The target was a bacterial single-stranded DNA-binding protein, which coats exposed DNA during replication and repair. The site had two parts: a largely hydrophobic face of β-strands, and an acidic C-terminal tail with a nonpolar tip.

Target sequence: MAGVNKVILLGNLGADPEVKHLEGDKVVANLRLATTEAYKDKSGNRVENTEWHDLELWDGQARIAEQYLKKGMQLYVEGKIKSDTWQDEQGNNRKRTKIRVLSFTMLGGRPDNAGSPQSNTGAYTGSTQSMPSTSVPAGPADDDDLPF

The starting design was a 93-residue minibinder with three helices: SRYAKYFHMSLEELRQYVLRRALRRFIAMMRAAGGGEEAERRYLRKFMRFKEAANREFERYREAIRRARGEERRRLMVRLLERLERIWYAITQ

Here is the predicted structure of the unmutated complex.
């Protein structure tokens, strides 16, 4: 009988992954992911709140992160909250809370225009967008042979 | 076949591509519904259902496609893609 420890994040990387190759062929990658929430307060003013998350990936996922992830990329993450504790060189107890990543999906998208208008990739953000249509930005094979 | 552009992809490349495309679509649907906490919950739940079902299909076909060559491999790829489309429609209906 166990509780639930589940985190879902959609955001952008603040830096390239920090990757360490450890003994026994273990690899760990640390990422900084920003999530930004925008809402209207009680007065109707638009407010943005950005939260930074420390992500930890291991082994196969860390190797994928090292190879493909770059600062600015949008990332969908599923993971769990995990805290590490240790004693520093001065004997003080230290604690770090992080997200242990169980899976992630790269959405790509650098801020600069790499063939798509915006990194949010939705391309559906503009209500002025004429509806149709190809609300999905192009990738190498994004031209509609799949319903999704 | 209309799936021919995918035949050159490894299964892992295809899986990542499929999940990325599906997630983009659910994010777009979430935004079209006005966003907010309820829309986020609704459409992220749909994506997680899609991801779980799609991953089961990828695992189901992994060994058969890894061993297959030529036309047999292409036929297996088509069957996998057709199942992914059915999963998509079942979740987004």
């Amino acid at each position: 009988m166990a509780g639930v420890n589940k985190v879902i994040l959609l955001g952008n990387l603040g830096a390239d992954p920090e990757v360490k190759h450890l003994e026994g062929d273990k690899v760990v990658a640390n990422l900084r992911l920003a999530t930004t929430e925008a809402y209207k307060d009680k007065s109707g003013n638009r407010v943005e709140n950005t939260e930074w998350h420390d992500l930890e990936l291991w082994d196969g996922q860390a190797r994928i992160a090292e190879q493909y992830l770059k600062k600015g990329m949008q990332l969908y993450v599923e993971g769990k909250i995990k805290s590490d504790t240790w004693q520093d060189e001065q004997g003080n107890n230290r604690k770090r809370t992080k997200i242990r990543v169980l899976s992630f999906t790269m959405l790509g998208g650098r801020p600069d225009n790499a063939g798509s208008p915006q990194s949010n990739t939705g391309a559906y953000t503009g209500s002025t967008q004429s509806m149709p249509s190809t609300s999905v930005p192009a990738g190498p094979a994004d031209d509609d042979d799949l319903p999704f | 076949s209309r799936y021919a552009k995918y035949f050159h992809m490894s299964l892992e490349e295809l899986r990542q591509y499929v999940l990325r495309r599906a997630l983009r679509r659910f994010i777009a649907m979430m935004r079209a519904a006005g966003g907010g906490e309820e829309a986020e919950r609704r459409y992220l739940r749909k994506f997680m259902r899609f991801k779980e079902a799609a991953n089961r299909e990828f695992e189901r076909y992994r060994e058969a496609i890894r061993r297959a060559r030529g036309e047999e491999r292409r036929r297996l790829m088509v069957r996998l893609l057709e199942r992914l489309e059915r999963i998509w429609y079942a979740i987004t209906q």

All structures here were modelled, and every effect on binding is a prediction drawn from them, not a measurement.

At the start, binder L23, I27, F47 and M48 covered the strand face around target I8, L10, Y76, T105 and L107, with a salt bridge from binder K51 to target E78. Side chains from all three helices gathered around the target's terminal F148. Each trial mutated the reference, meaning the best design up to that point, and was judged against it.

Trial 1 combined R25K and F47G. Binder R25 had hydrogen-bonded to the backbone of target P147 and rested against F148, while binder F47 lay on target Y76. The computed binding call for the pair was a loss, and the starting design remained the reference. The mutant could not be placed reliably on the target. Glycine removes an aromatic contact and tends to loosen a helix, and lysine offers fewer hydrogen bonds than arginine, so either could have contributed.

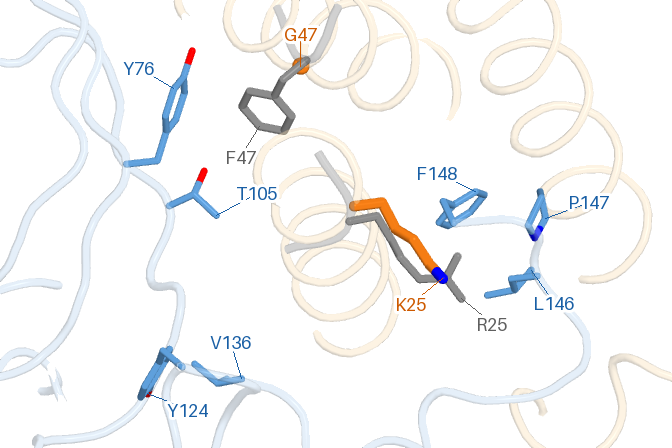
R25K and F47G, with old side chains in gray, new ones in orange, and target residues including Y76, P147 and F148 in blue. Dashes in these pictures mark polar contacts in a single prediction; the text follows the consensus of the predictions, so the two can differ.

Trial 2 introduced L19I in helix 1 and E85A in helix 3. Binder L19 had grazed target T105, and binder E85 had leaned on target P147. Carrying both, the modelled complex appeared more stable than the reference, and the mutations were kept. Both new residues retained those contacts. Binder Y6 gained a hydrogen bond to target D145 but left L146, and binder R21 traded its salt bridge with target D142 for a backbone hydrogen bond at D143. Removing a negative charge beside the acidic tail plausibly helped, although E85A was not tested alone.

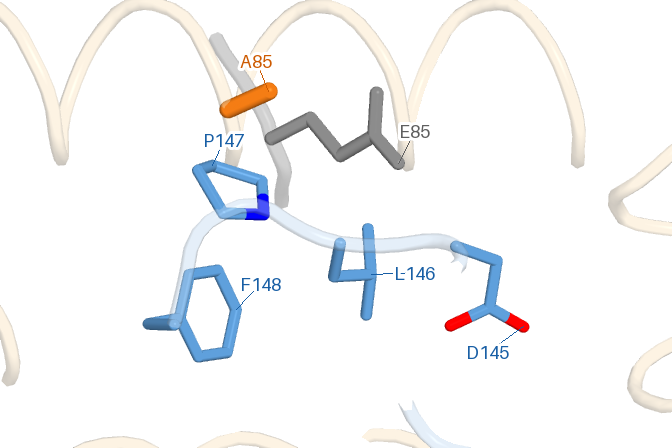
E85A beside target D145, L146, P147 and F148.

Trial 3 placed G36S and E37S where a binder loop enters helix 2. Neither original residue had a lasting target contact. With these applied, predicted binding was reduced, and the pair was dropped. The binder shifted, its S37 brushed target E37, its M48 reached target E78, and its R21 lost hold of target D143. The turn may have needed glycine's flexibility, but the two effects could not be separated.

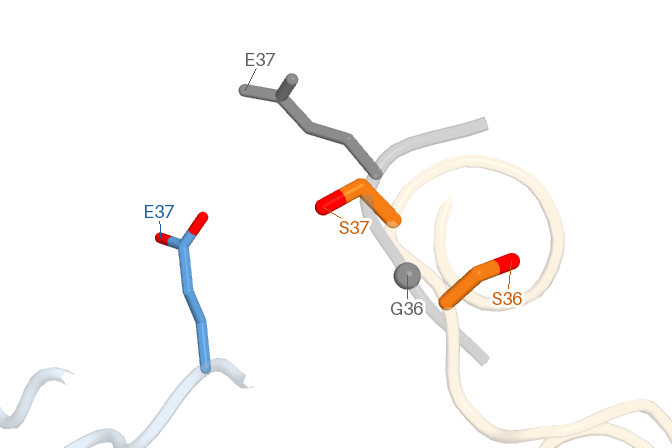
G36S and E37S on the binder, shown with the target's E37.

Trial 4 paired R31I with F50P. Binder R31 had only skimmed target Q74, whereas binder F50, in helix 2, sat against target F148. With both in place, predicted binding was far weaker than for the reference, and no dependable binding arrangement emerged. Proline probably disrupted the helix while removing an aromatic partner for the tail, though R31I may have added to the loss.

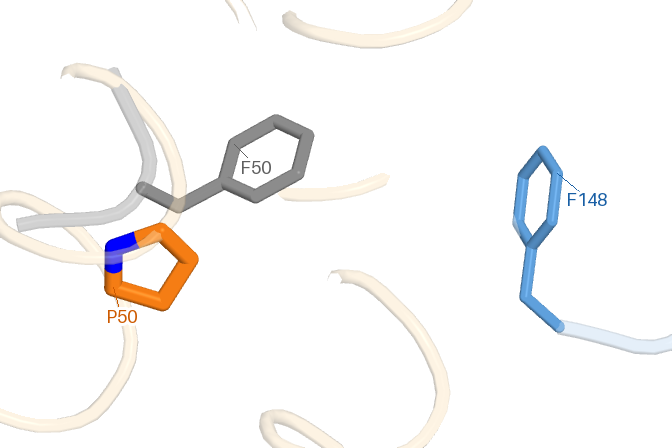
F50P next to target F148.

Trial 5 tested R2K and R21F. Binder R2 had lightly touched target D145. Binder R21 had formed a salt bridge with that aspartate and hydrogen bonds to the target backbone at D143, L146 and F148. The computed call was essentially no change, so the reference stood. In a shifted pose, binder F21 lay along target D144, D145 and L146, and binder K5 moved its salt bridge from target D145 to D144. The flexible tail seemed to adapt, with new packing perhaps offsetting the lost polar bonds.

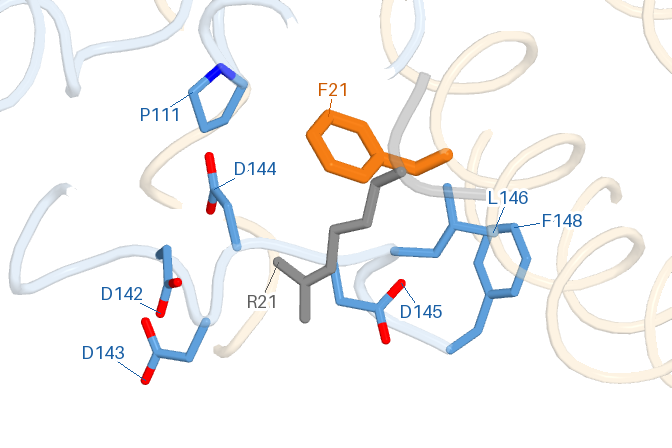
R21F among target tail residues D142 to L146 and F148.

Trial 6 brought in R20H and F50I. Binder R20 had rested on target T105, and binder F50 on target F148. The modelled complex appeared much less stable than the reference, and its geometry was too uncertain to read contacts from. Isoleucine is hydrophobic but lacks a flat ring, so shape may have mattered at position 50. The shorter histidine could also have cost contact with the strands.

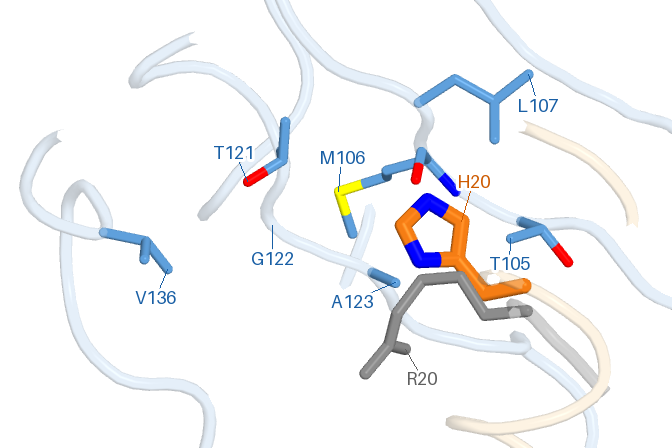
R20H with nearby target residues, including T105, M106 and L107.

Trial 7 made three mutations in helix 1: V18I, the reversion I19L, and R24E. Binder V18 had contacted target F148, binder I19 had grazed target T105, and binder R24 had lain against target L107 and hydrogen-bonded to its backbone. With all three applied, binding was predicted to fall, and none was kept. The pose moved, with binder I18 still on target F148 and binder L19 just reaching target T125. Binder E24 only skimmed target L107 and G108. Glutamate cannot donate arginine's hydrogen bond, which offered one likely reason.

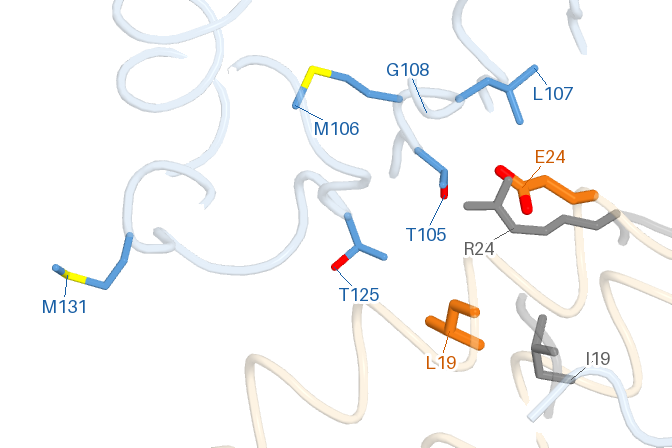
R24E and I19L near target T105, L107, G108 and T125.

Trial 8 joined R2M to F50K, replacing the binder's light touch on target D145 and its ring against target F148. With these in place, computed binding was far weaker than for the reference, with no trustworthy placement on the target. A charged lysine beside the target's terminal phenyl ring seemed a likelier cause than the loss of a marginal contact at position 2.

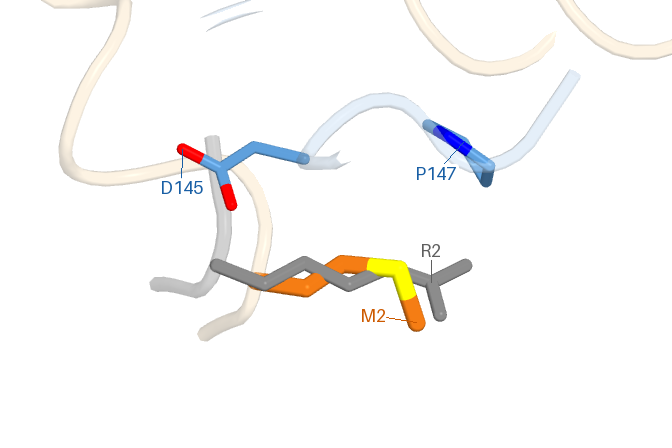
R2M with target D145 and P147.

Trial 9 altered helix 2 with E40Q, R41A and A53G, at positions that had made no persistent contact with the target. The predicted binding call was a gain, and all three entered the reference. The new residues also stayed clear of the target. Elsewhere, binder Y6 regained target L146, and binder M48 moved from target I8 to E78. These indirect changes did not clearly explain the improvement.

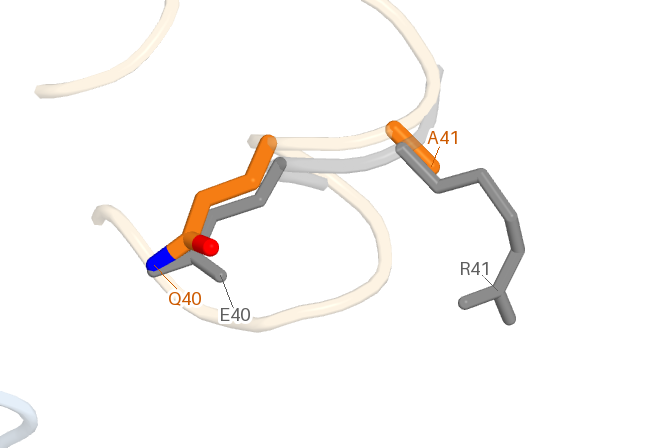
E40Q and R41A, with no target residue near enough to be drawn.

Trial 10 combined Y6R and K51P. Binder Y6, in the N-terminal loop, had hydrogen-bonded to target D145 and lain against it and L146. Binder K51 had formed the salt bridge to target E78. Carrying these mutations, the modelled complex appeared far less stable than the reference, and the binder found no convincing position. Proline removed a complementary charge and probably distorted helix 2, while losing the tyrosine may have loosened the tail.

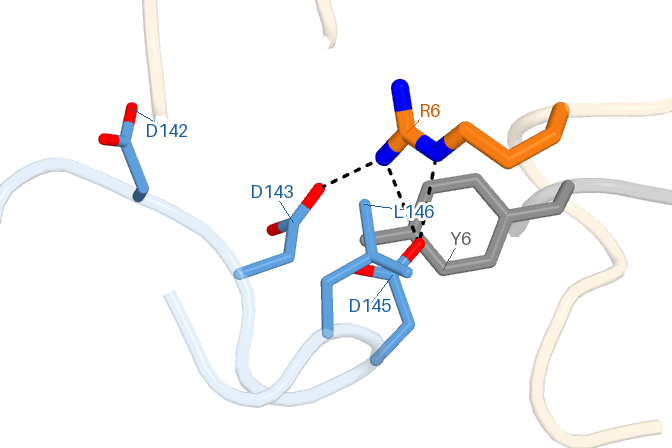
Y6R alongside target D142, D143, D145 and L146.

Trial 11 returned to E37S, this time with R45L. Neither of these helix 2 residues had been in steady contact with the target. With both applied, predicted binding was enhanced, and this design became the reference. The binder shifted so that its S37 hydrogen-bonded to target E37 and its L45 grazed target I8. Binder L44 gained target L10 and binder M48 recovered target I8, although binder R20 left target T105 and binder R24 lost its hydrogen bond. Fuller coverage of the hydrophobic strands was a plausible cause. Since E37S had also been part of the loss in trial 3, its value may have depended on the accompanying mutations.

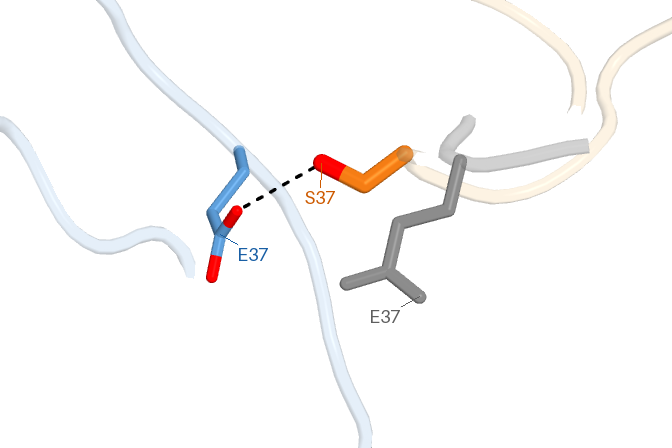
Binder mutation E37S opposite the target's E37.

Trial 12 put E13L and R24L into helix 1. Binder E13 had no regular target partner, while binder R24 lay against target L107 and P137. With the two leucines in place, expected binding was much weaker than for the reference. Binder L13 made no steady contact and binder L24 scarcely reached target L107, though other contacts appeared, including binder I27 with target L107. As in trial 7, arginine's reach and positive charge may have been missed, but the contacts alone did not account for so large a loss.

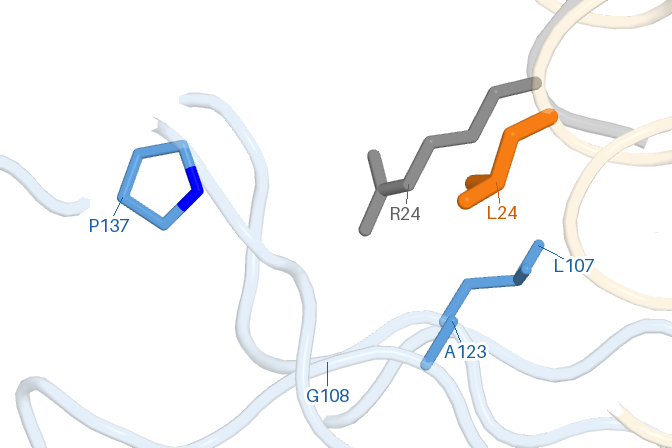
R24L with target L107, G108, A123 and P137.

Trial 13 paired Q16A with L44I. Binder Q16 had brushed target Q129, and binder L44 had spanned target I8, L10 and Y76. The computed call was a loss, leaving the reference unchanged. In the shifted complex, binder A16 had no lasting contact and binder I44 kept only target Y76. Isoleucine branches closer to the backbone than leucine and probably could not cover the same patch.

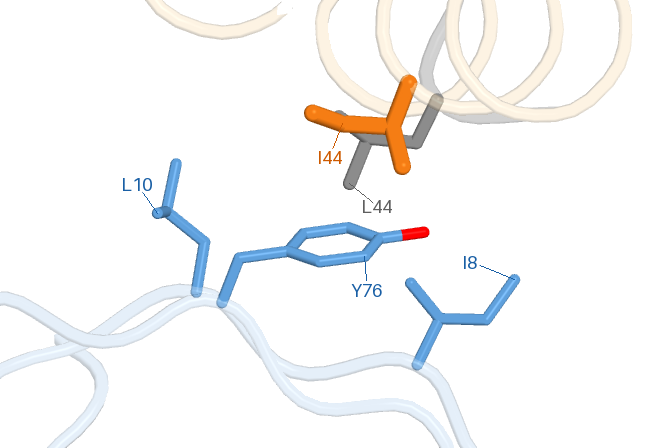
L44I facing target I8, L10 and Y76.

Trial 14 tested L44F and F50S, at binder positions that had covered target I8, L10 and Y76 and target F148, respectively. The modelled complex appeared far less stable than the reference. The pose changed, yet binder F44 kept the leucine's partners. Binder S50 made no steady contact, and binder A22 also lost target F148. This pointed to a damaged pocket for the tail's tip, without excluding a cost from the bulkier F44.

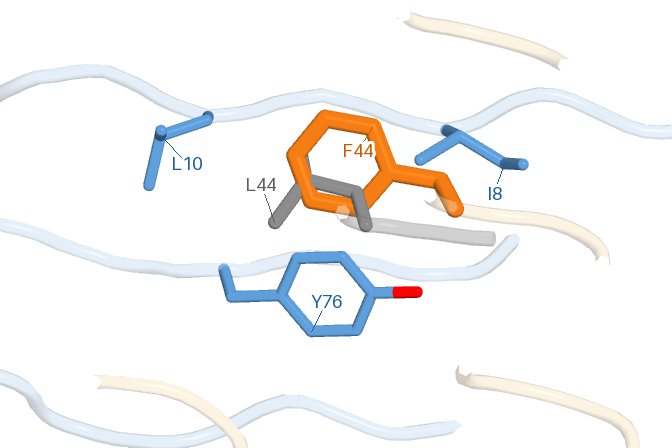
L44F with target I8, L10 and Y76.

Trial 15 introduced M30T and R31Q in helix 1. Binder M30 had sat on target L10, and binder R31 had just reached target Q74. With these applied, predicted binding was reduced, and they were not kept. Neither new residue held a target contact, and binder L44 lost target I8. Threonine was probably too short to replace methionine on the hydrophobic face.

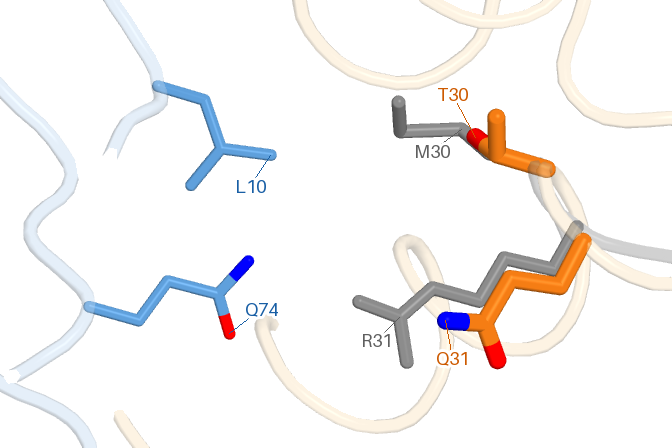
M30T and R31Q near target L10 and Q74.

The best design overall came from trial 11 and carried L19I, E37S, E40Q, R41A, R45L, A53G and E85A. It was predicted to bind far better than the start, with a confidently modelled interface.

Final sequence: SRYAKYFHMSLEELRQYVIRRALRRFIAMMRAAGGGSEAQARYLLKFMRFKEGANREFERYREAIRRARGEERRRLMVRLLERLARIWYAITQ

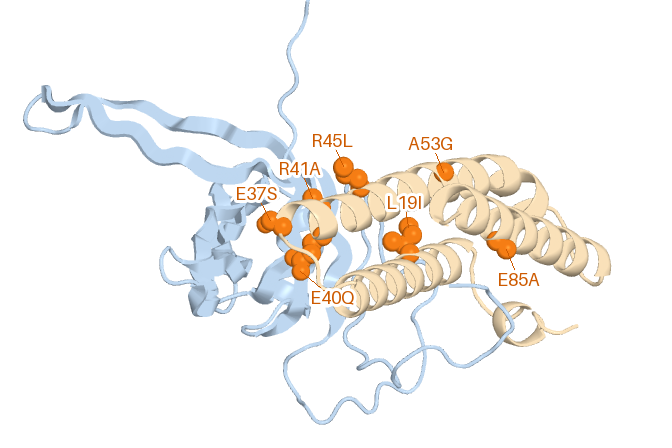
The whole final complex, with the target in pale blue, the binder in pale orange, and side chains that differ from the start as orange spheres.

The predictions favored a binder that held both the tail and the strand face. Target F148 was surrounded by binder V18, R21, A22, R25, F50 and W88, and target P147 by binder A85, W88 and Y89. An aromatic ring at binder position 50 looked especially valuable: proline, isoleucine, lysine and serine each accompanied a large loss, though always with a second mutation. Binder K5, Y6 and R21 supplied positive charge and hydrogen bonds to target D145, with phenylalanine apparently tolerated at position 21. A small, neutral residue suited binder position 85.

On the strands, the models favored hydrophobic side chains with enough reach, namely binder L23, I27, M30, L44, F47 and M48, over target I8, L10, Y76, T105 and L107. Around that patch they favored binder R24 against target L107, binder K51 opposite target E78 and, in the final context, binder S37 beside target E37. The changes to avoid, on these predictions, were prolines in helix 2, β-branched residues at binder positions 30 and 44, glutamate or leucine at position 24, and removal of the binder's rings at positions 47 and 50.